# Tuning a minibinder against a class I SAM-dependent methyltransferase

The target is a class I SAM-dependent methyltransferase from Desulfitobacteriaceae.

Target sequence: MNEALFDHVATHYDSWYDTELGSVSDQVERHLAQSMFKAPGPKVLEIGCGTGQYTSLLVQEGYEVTAMDISSEMMALAKKKIATIEENNSKAKPVHWWNADITEILDQLETYDGIFSMTAFEFVPKPENVLQKLFNRLKSRGCMMIGLIAGMSAWSEYYAEAVRNNPTSVFARATLYTKEEICSWQIGGAVEIGECLFFPPNVQTTAEALAIEDKREGNPGFVVAKWVKGNTI

Starting binder: MSRFDELLEIIEKHKDDPRLRPLYEKLKEIAKEAKDPEMRAYKLHAFFFPESKEKVEKNGPSHMGILEKEQFLEALLNEAKKRLGQ

Computed backbone of the complex, before any changes:
């Protein structure tokens, strides 16, 4: 029997953002994160691991990751992905899974060589305070890096419009900070900023997106911020 | 009431229609398997787009892909309201 009652809906809402635009945005964001994140030792805390997209990258780069997420359901997908990597790489270090809300367990953290988070701090209340406490958990010369969808961009406007049309969106709970706001946070050490997603979300092809990205004009849709702890004697 | 719950409620009223029974059974399955709205939207999208499911499981969803799944659920709900008299 048919799904004809909903066929036209399915044909207009395919997986474009998971296959075409998502691939381009992921490529650009991942490249920026990889270029900026370098911890001086193997112990890394990942906040907001989701389905393990960056967990897998961190493991492949040789880190021993503590992967934290509030969603046990997302984490189940991440565990499956990591298990596949471990089957194919006997030198991969174990991942330590922590189902928790970072804001509730700050006092329970160990110290780490690196702290890594992509697209999580948009959902954390009072992120400056949380990041200050996280910075104190870095070892000497440790690296803390976060990636965020940036405010005052074509991308943040796209998400804002989507939330106006559907207030139940997960993005209704997000705060999209500008580069200037992130730079104003008093965390520790100097902040290093990387920028990407200069192409708008309505580009039609991968080639168009990358051509616009190479110009690096206007406000970025995504910002990576890094803080490095100085030497302590 | 979540958008997912609204859709399930509408489709349940029509569960005896053989054209809608497979969707009804899938919605009930998803409701038992997942409580997180994002995961429910993900599983519902995957029911309609099995090739997308495979790619997302391998590479992970983009932030636009998450929004796309929410928009697909909203579109299904709006169509159900129009066709089924809500």
């Amino acid at each position: 029997m048919n799904e004809a009652l909903f066929d036209h809906v399915a044909t207009h809402y395919d997986s474009w953002y998971d296959t075409e635009l998502g691939s381009v945005s992921d490529q650009v964001e991942r490249h920026l994160a990889q270029s900026m994140f370098k911890a001086p030792g193997p112990k890394v805390l990942e906040i907001g691991c989701g389905t393990g997209q960056y967990t897998s990258l961190l493991v492949q780069e040789g880190y021993e990751v503590t992967a934290m997420d509030i969603s046990s359901e997302m984490m189940a997908l991440a565990k499956k992905k990591i298990a596949t990597i471990e089957e194919n790489n006997s030198k991969a270090k174990p991942v330590h899974w922590w189902n928790a809300d970072i804001t509730e367990i700050l006092d329970q953290l160990e110290t780490y060589d690196g702290i890594f988070s992509m697209t999580a701090f948009e959902f954390v209340p009072k992120p400056e305070n949380v990041l200050q406490k996280l910075f104190n958990r870095l070892k000497s010369r440790g690296c803390m890096m976060i990636g965020l969808i940036a405010g005052m961009s074509a991308w943040s406007e796209y998400y804002a419009e989507a939330v106006r049309n559907n207030p139940t969106s997960v993005f209704a709970r997000a705060t999209l900070y500008t580069k200037e706001e992130i730079c104003s946070w008093q965390i520790g050490g100097a902040v290093e900023i990387g920028e990407c997603l200069f192409f708008p979300p309505n580009v039609q092809t991968t080639a168009e997106a990358l051509a616009i990205e190479d110009k690096r004009e206007g406000n970025p849709g995504f910002v990576v911020a890094k803080w490095v702890k100085g030497n302590t004697i | 009431m979540s958008r997912f719950d609204e859709l399930l409620e509408i489709i349940e009223k029509h569960k005896d229609d053989p054209r809608l029974r497979p969707l009804y059974e899938k919605l009930k399955e998803i409701a038992k398997e997942a409580k997180d709205p994002e995961m429910r939207a993900y599983k519902l999208h995957a029911f309609f787009f099995p090739e997308s499911k495979e790619k997302v499981e391998k590479n992970g969803p983009s932030h636009m892909g998450i929004l796309e799944k929410e928009q697909f659920l909203e579109a299904l709900l709006n169509e159900a309201k129009k066709r089924l008299g809500q």

All structures and binding effects described here are computed, not measured.

## Candidate 1: Leu20Tyr

Here's what Leu20Tyr does to this binder: it leaves predicted affinity about the same. Leu20, in the binder's second helix, packs against target Leu5 and Phe6, whereas tyrosine only grazes Leu5. This hydrophobic contact seems able to loosen at little cost. The starting design remains the reference, the best design so far.

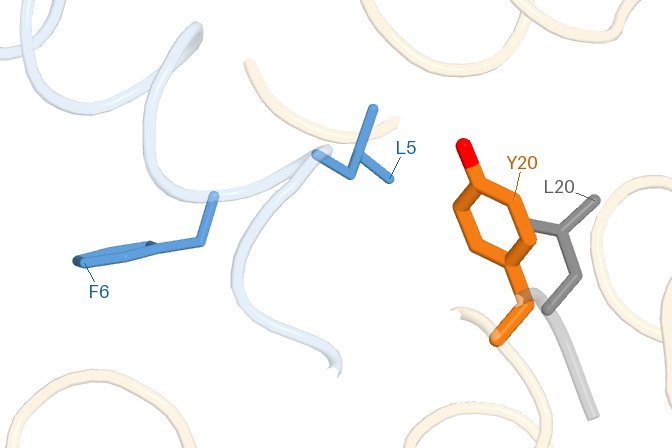
Leu20Tyr beside target Leu5 and Phe6, with the old side chain in gray, the new one in orange and target residues in blue. Here and below, any dashes link polar atoms that lie close in one sampled model; the text goes by what most predictions agree on, which may be fewer bonds.

## Candidate 2: Leu76Phe + Arg83Trp

The computed verdict on Leu76Phe + Arg83Trp is essentially unchanged binding. Both positions lie in the binder's fifth helix. Phe76 keeps leucine's contact with target Val9 but trades Phe6 for Leu5. Trp83 gives up arginine's hydrogen bond to the target's Leu5 backbone and rests against Asn2 and Leu5. The larger rings appear to rearrange the packing without improving it, and neither is kept.

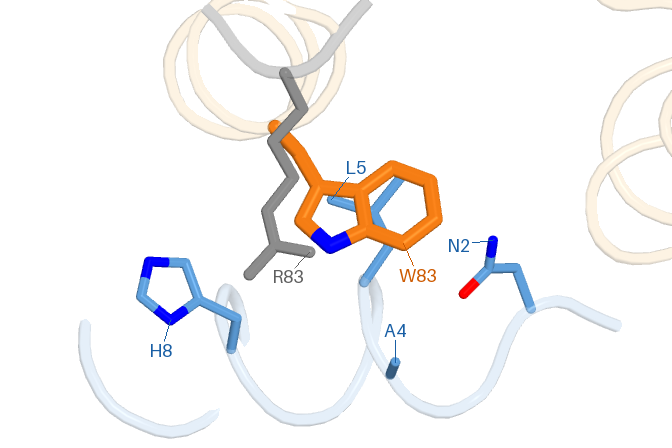
Arg83Trp with target Asn2, Ala4, Leu5 and His8.

## Candidate 3: Ile11Val + Glu70Phe

With Ile11Val + Glu70Phe, the modelled complex seems more loosely bound. In the reference, Ile11 in the first helix touches target Phe6, while Glu70 in the fifth hydrogen-bonds to Ser169 and the Val170 backbone in a target loop. Valine has less reach, and phenylalanine cannot make those bonds. Either could matter, but the candidate yields no reliable bound structure to inspect. Both are dropped.

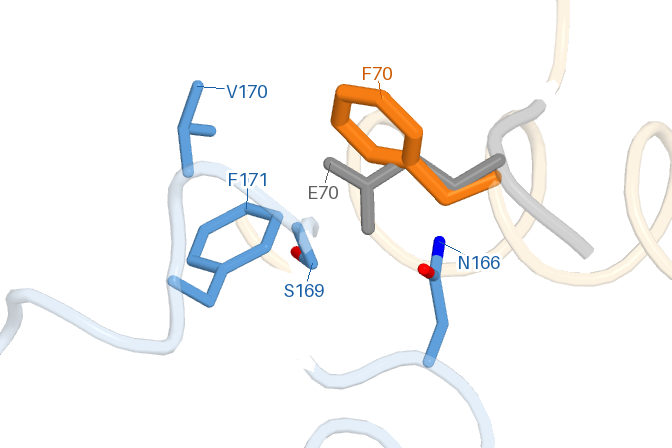
Glu70Phe with target Asn166, Ser169, Val170 and Phe171.

## Candidate 4: Phe48Tyr + His63Ala

Here's what Phe48Tyr + His63Ala does: it sharply lowers predicted affinity. Phe48, in the third helix, only brushes target Ala10. His63, in the fifth, hydrogen-bonds to target Glu29 and Tyr159 and nestles among Ile149, Trp155, Tyr159 and Phe171. Alanine can neither fill that space nor supply the bonds, making it the likelier cause, though the substitutions are not separated and the binder's placement becomes uncertain. The reference stands.

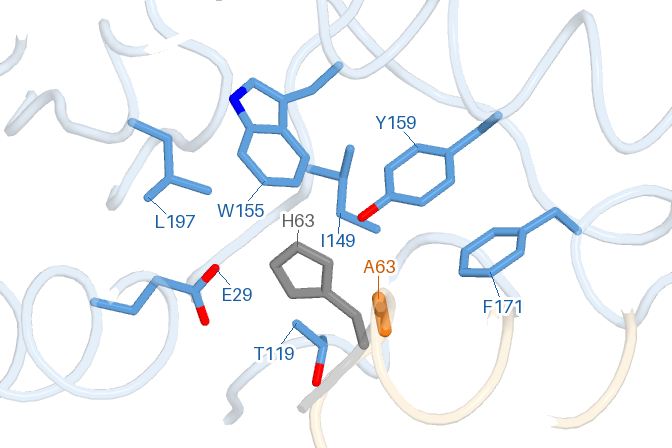
His63Ala with target Glu29, Thr119, Ile149, Trp155, Tyr159, Phe171 and Leu197.

## Candidate 5: Glu70Met

The verdict on Glu70Met is reduced predicted binding. This time position 70 changes alone, and again no dependable binding arrangement emerges. Methionine is long and flexible like glutamate but lacks its carboxylate, which suggests that target Ser169 and the Val170 backbone need a good hydrogen-bond acceptor. Glu70 stays.

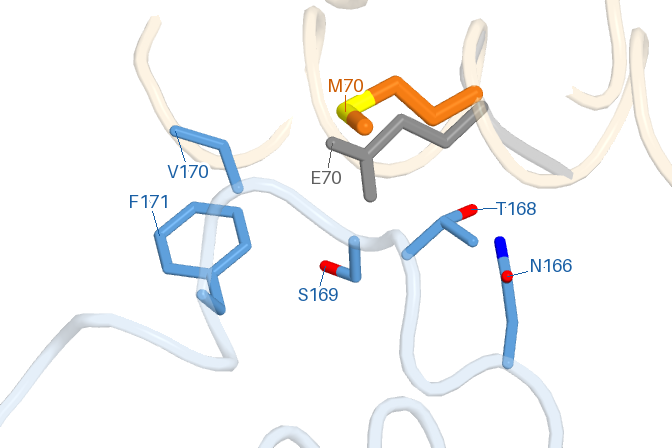
Glu70Met, laid onto the earlier design's pose, with target Asn166, Thr168, Ser169, Val170 and Phe171.

## Candidate 6: Arg19Gly + Leu76Lys

With Arg19Gly + Leu76Lys, the complex is predicted to be far more loosely bound. Arg19, in a binder loop, leans on target Leu5, and Leu76 covers Phe6 and Val9. Glycine removes one side chain, while lysine brings a charge to a greasy patch that accepted phenylalanine in candidate 2. Burying that charge is plausibly costly, but with two changes and no trustworthy model of the complex, the cause stays open. Neither is kept.

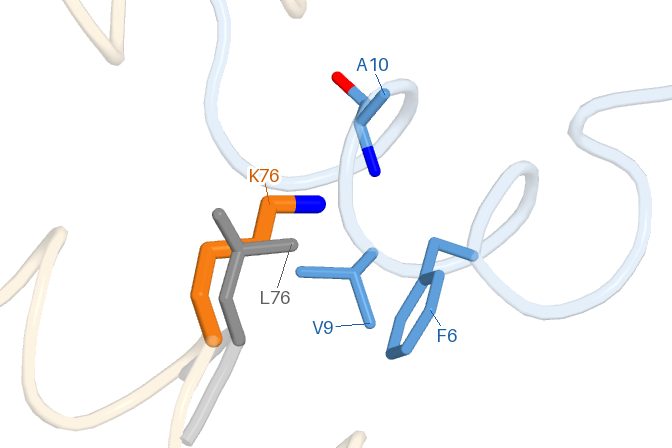
Leu76Lys, laid onto the earlier design's pose, with target Phe6, Val9 and Ala10.

## Candidate 7: His45Tyr

Here's what His45Tyr does to this binder: it raises predicted affinity. His45, in the third helix, touches target Ser15, whereas the longer tyrosine lies against Asp18. Elsewhere, binder Glu38 exchanges packing on target Met74 for a salt bridge with Arg173, and binder Phe72 picks up target Ala10. The gain may therefore reflect a small resettling of the interface as well as the new contact. This candidate becomes the reference.

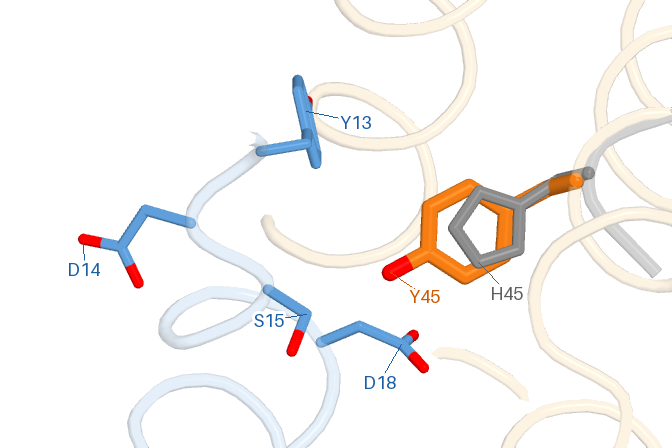
His45Tyr with target Tyr13, Asp14, Ser15 and Asp18.

## Candidate 8: Pro61Met + Glu68Lys

The computed verdict on Pro61Met + Glu68Lys is improved binding. Pro61, in the loop before the fifth helix, touches target Thr51. Methionine keeps that contact, adds a backbone hydrogen bond to Thr51 and reaches target Met74. Unlike proline, it has a backbone NH to offer.

Glu68, in the fifth helix, holds a negative charge close to target Asp18. Lysine removes that likely repulsion, packs against target Tyr17 and Asp18, and hydrogen-bonds to Tyr158. Binder Tyr45 and Ser62 also gain hydrogen bonds, to target Asp18 and Asp26 respectively, although the Glu38 salt bridge goes. Either substitution could drive the gain, and both enter the reference.

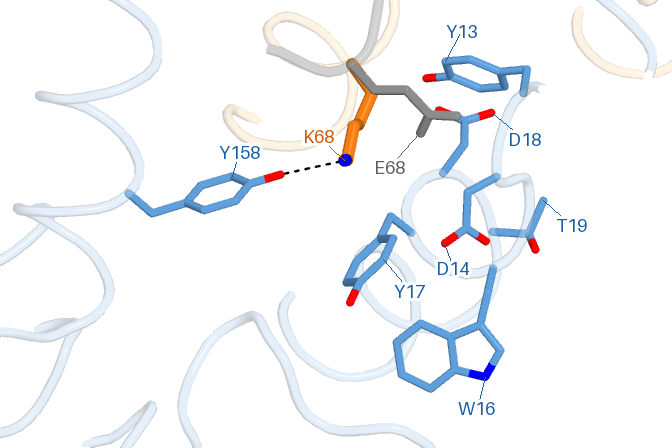
Glu68Lys with target Tyr13, Asp14, Trp16, Tyr17, Asp18, Thr19 and Tyr158.

## Candidate 9: Glu70Asp

With Glu70Asp, the modelled complex seems much more loosely bound. Aspartate keeps the charge and the hydrogen bond to target Ser169, but it is one carbon shorter and loses the bond to the Val170 backbone. Binder Tyr45 also slips from target Asp18 to Ser15. Together with the methionine result, this suggests that position 70 needs both the carboxylate and the length to deliver it. The reference keeps glutamate.

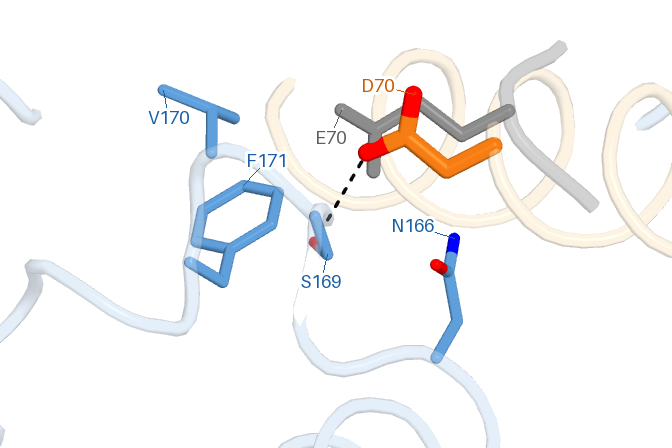
Glu70Asp with target Asn166, Ser169, Val170 and Phe171.

## Candidate 10: Met61Tyr + Arg83Trp

Here's what Met61Tyr + Arg83Trp does: it lowers predicted affinity. Tyr61 still packs against target Thr51 and Met74 but loses the backbone hydrogen bond, and neighbouring Ser62 loses its bond to target Asp26. Trp83 finds no lasting contact, where arginine touched target Leu5. Since Trp83 was tolerated in candidate 2, a stiff ring disturbing the loop at 61 is a reasonable suspect, though unproven. Both are discarded.

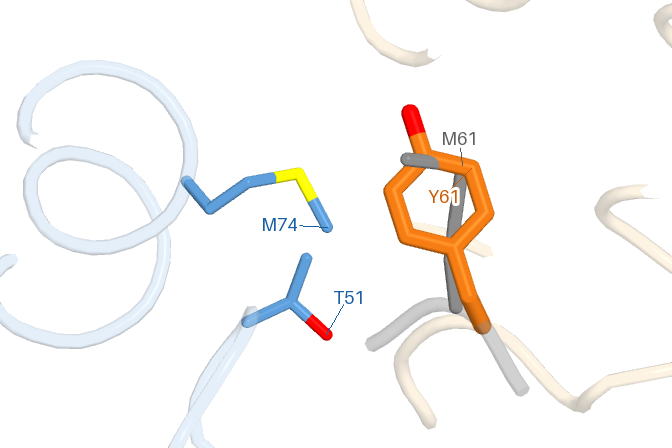
Met61Tyr with target Thr51 and Met74.

## Candidate 11: Glu70Val + Glu79Leu

The verdict on Glu70Val + Glu79Leu is greatly reduced predicted binding. Short, nonpolar Val70 forfeits the bonds to target Ser169 and Val170 and only skims Asn166. Leu79, further along the fifth helix, retains packing on target Phe6 and Val9 but loses glutamate's hydrogen bond to His8. The outcome fits the other replacements of Glu70, although Leu79 may contribute. The reference is unchanged.

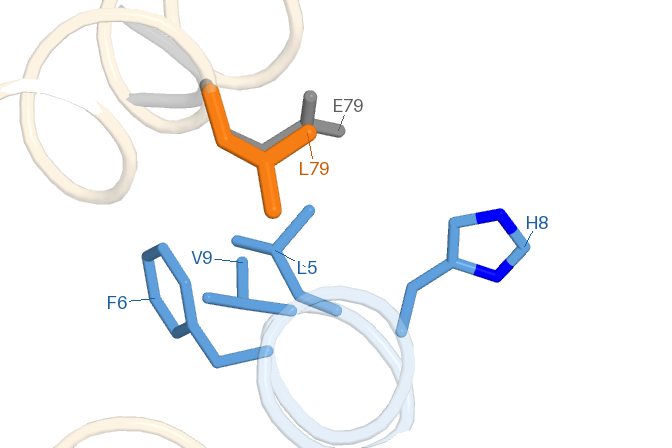
Glu79Leu with target Leu5, Phe6, His8 and Val9.

## Candidate 12: Arg3Tyr + Glu38Ile

With Arg3Tyr + Glu38Ile, the modelled complex seems more tightly bound. Arg3, in the first helix, packs against and hydrogen-bonds to target Asn166. Tyrosine keeps the packing and bonds to the target's Asn165 backbone instead. In the third helix, Ile38 touches target Met74 and Val170, just as glutamate does in the reference. A hydrophobic side chain probably suits those nonpolar partners better than a charge does, but the credit cannot be divided. Both substitutions are carried into the new reference.

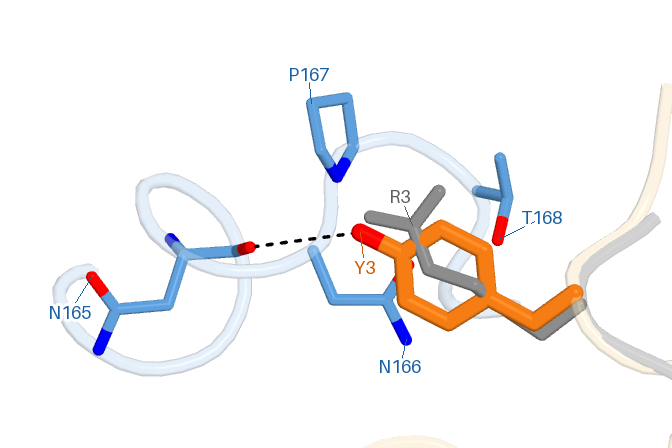
Arg3Tyr with target Asn165, Asn166, Pro167 and Thr168.

## Candidate 13: Phe72Leu

Here's what Phe72Leu does to this binder: it lowers predicted affinity steeply. Phe72, in the fifth helix, spans target Val9, Ala10 and Tyr13, while leucine reaches only Tyr13. Further away, binder His63 and Met64 lose backbone hydrogen bonds to target Tyr159, and binder Asp36 loses its bond to target Ser71. The broad ring may help seat the whole helix, something hydrophobicity alone does not seem to achieve. Phe72 is retained.

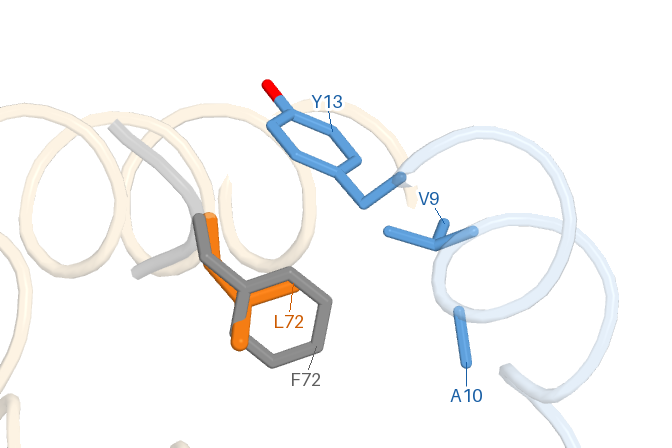
Phe72Leu with target Val9, Ala10 and Tyr13.

## Candidate 14: Lys35Glu + Phe49Arg

The computed verdict on Lys35Glu + Phe49Arg is roughly unchanged binding. Both sit in binder loops. Position 35 bonds to target Glu73 through its backbone, which may be why the contact survives a charge reversal. Arg49 replaces phenylalanine's packing on target Ala10 and Asp14 with a hydrogen bond to the Ala10 backbone, possibly an even trade. Neither is adopted.

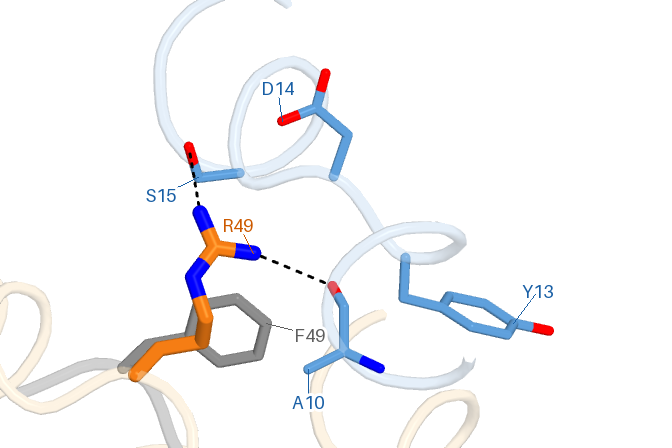
Phe49Arg with target Ala10, Tyr13, Asp14 and Ser15.

## Candidate 15: Glu57Arg

With Glu57Arg, the modelled complex seems about as tightly bound as before. Glu57, in the fourth helix, makes only glancing contact with target Lys81, and arginine just brushes Lys81 and Thr84. Charge probably matters little at such a peripheral position. The reference stays.

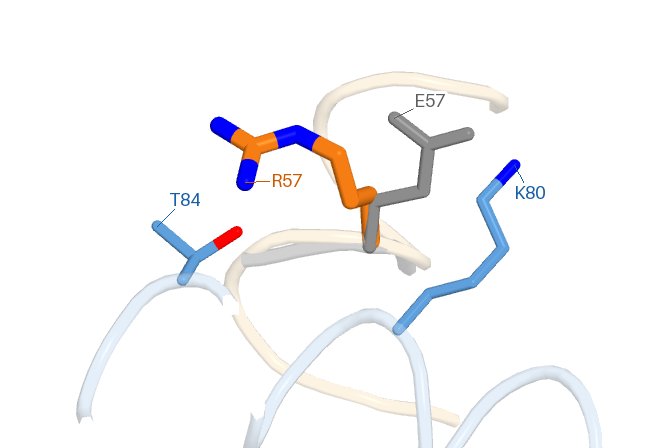
Glu57Arg with target Lys80 and Thr84.

## The resulting design

The best design is candidate 12, which carries Arg3Tyr + Glu38Ile + His45Tyr + Pro61Met + Glu68Lys. It is predicted to bind far better than the starting binder, with a confidently modelled interface.

Final binder: MSYFDELLEIIEKHKDDPRLRPLYEKLKEIAKEAKDPIMRAYKLYAFFFPESKEKVEKNGMSHMGILKKEQFLEALLNEAKKRLGQ

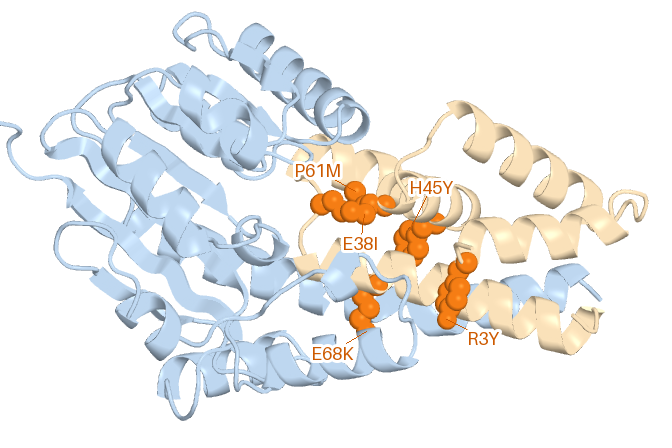
The whole final complex, with the target in pale blue, the binder in pale orange and side chains that differ from the start as orange spheres.

## What this target wants from a binder

The predictions favor an interface anchored by the binder's fifth helix. Single substitutions make the clearest case for glutamate at 70, reaching target Ser169 and the Val170 backbone, and phenylalanine at 72, covering Val9, Ala10 and Tyr13. Paired substitutions point to histidine at 63, combining bonds to target Glu29 and Tyr159 with aromatic packing, and a hydrophobic residue at 76, over Phe6 and Val9. Binder Met64 and Leu67 also pack against target Tyr158 and Tyr159, but are untested.

Around this core, the predictions favor tyrosine at 45 against target Asp18. Two pairs also help, each supported only as a pair: methionine at 61 by target Thr51 and Met74 with lysine at 68 near Asp18, and tyrosine at 3 by target Asn165 and Asn166 with isoleucine at 38 against Met74 and Val170. Binder positions 20, 35, 49 and 57 tolerate the changes tried.

Above all, the computed results argue against shortening Glu70, making it nonpolar or shrinking Phe72. More tentatively, they advise against emptying position 63, a bulky ring at 61, a charge at 76 and an acid at 68 facing the target's Asp18.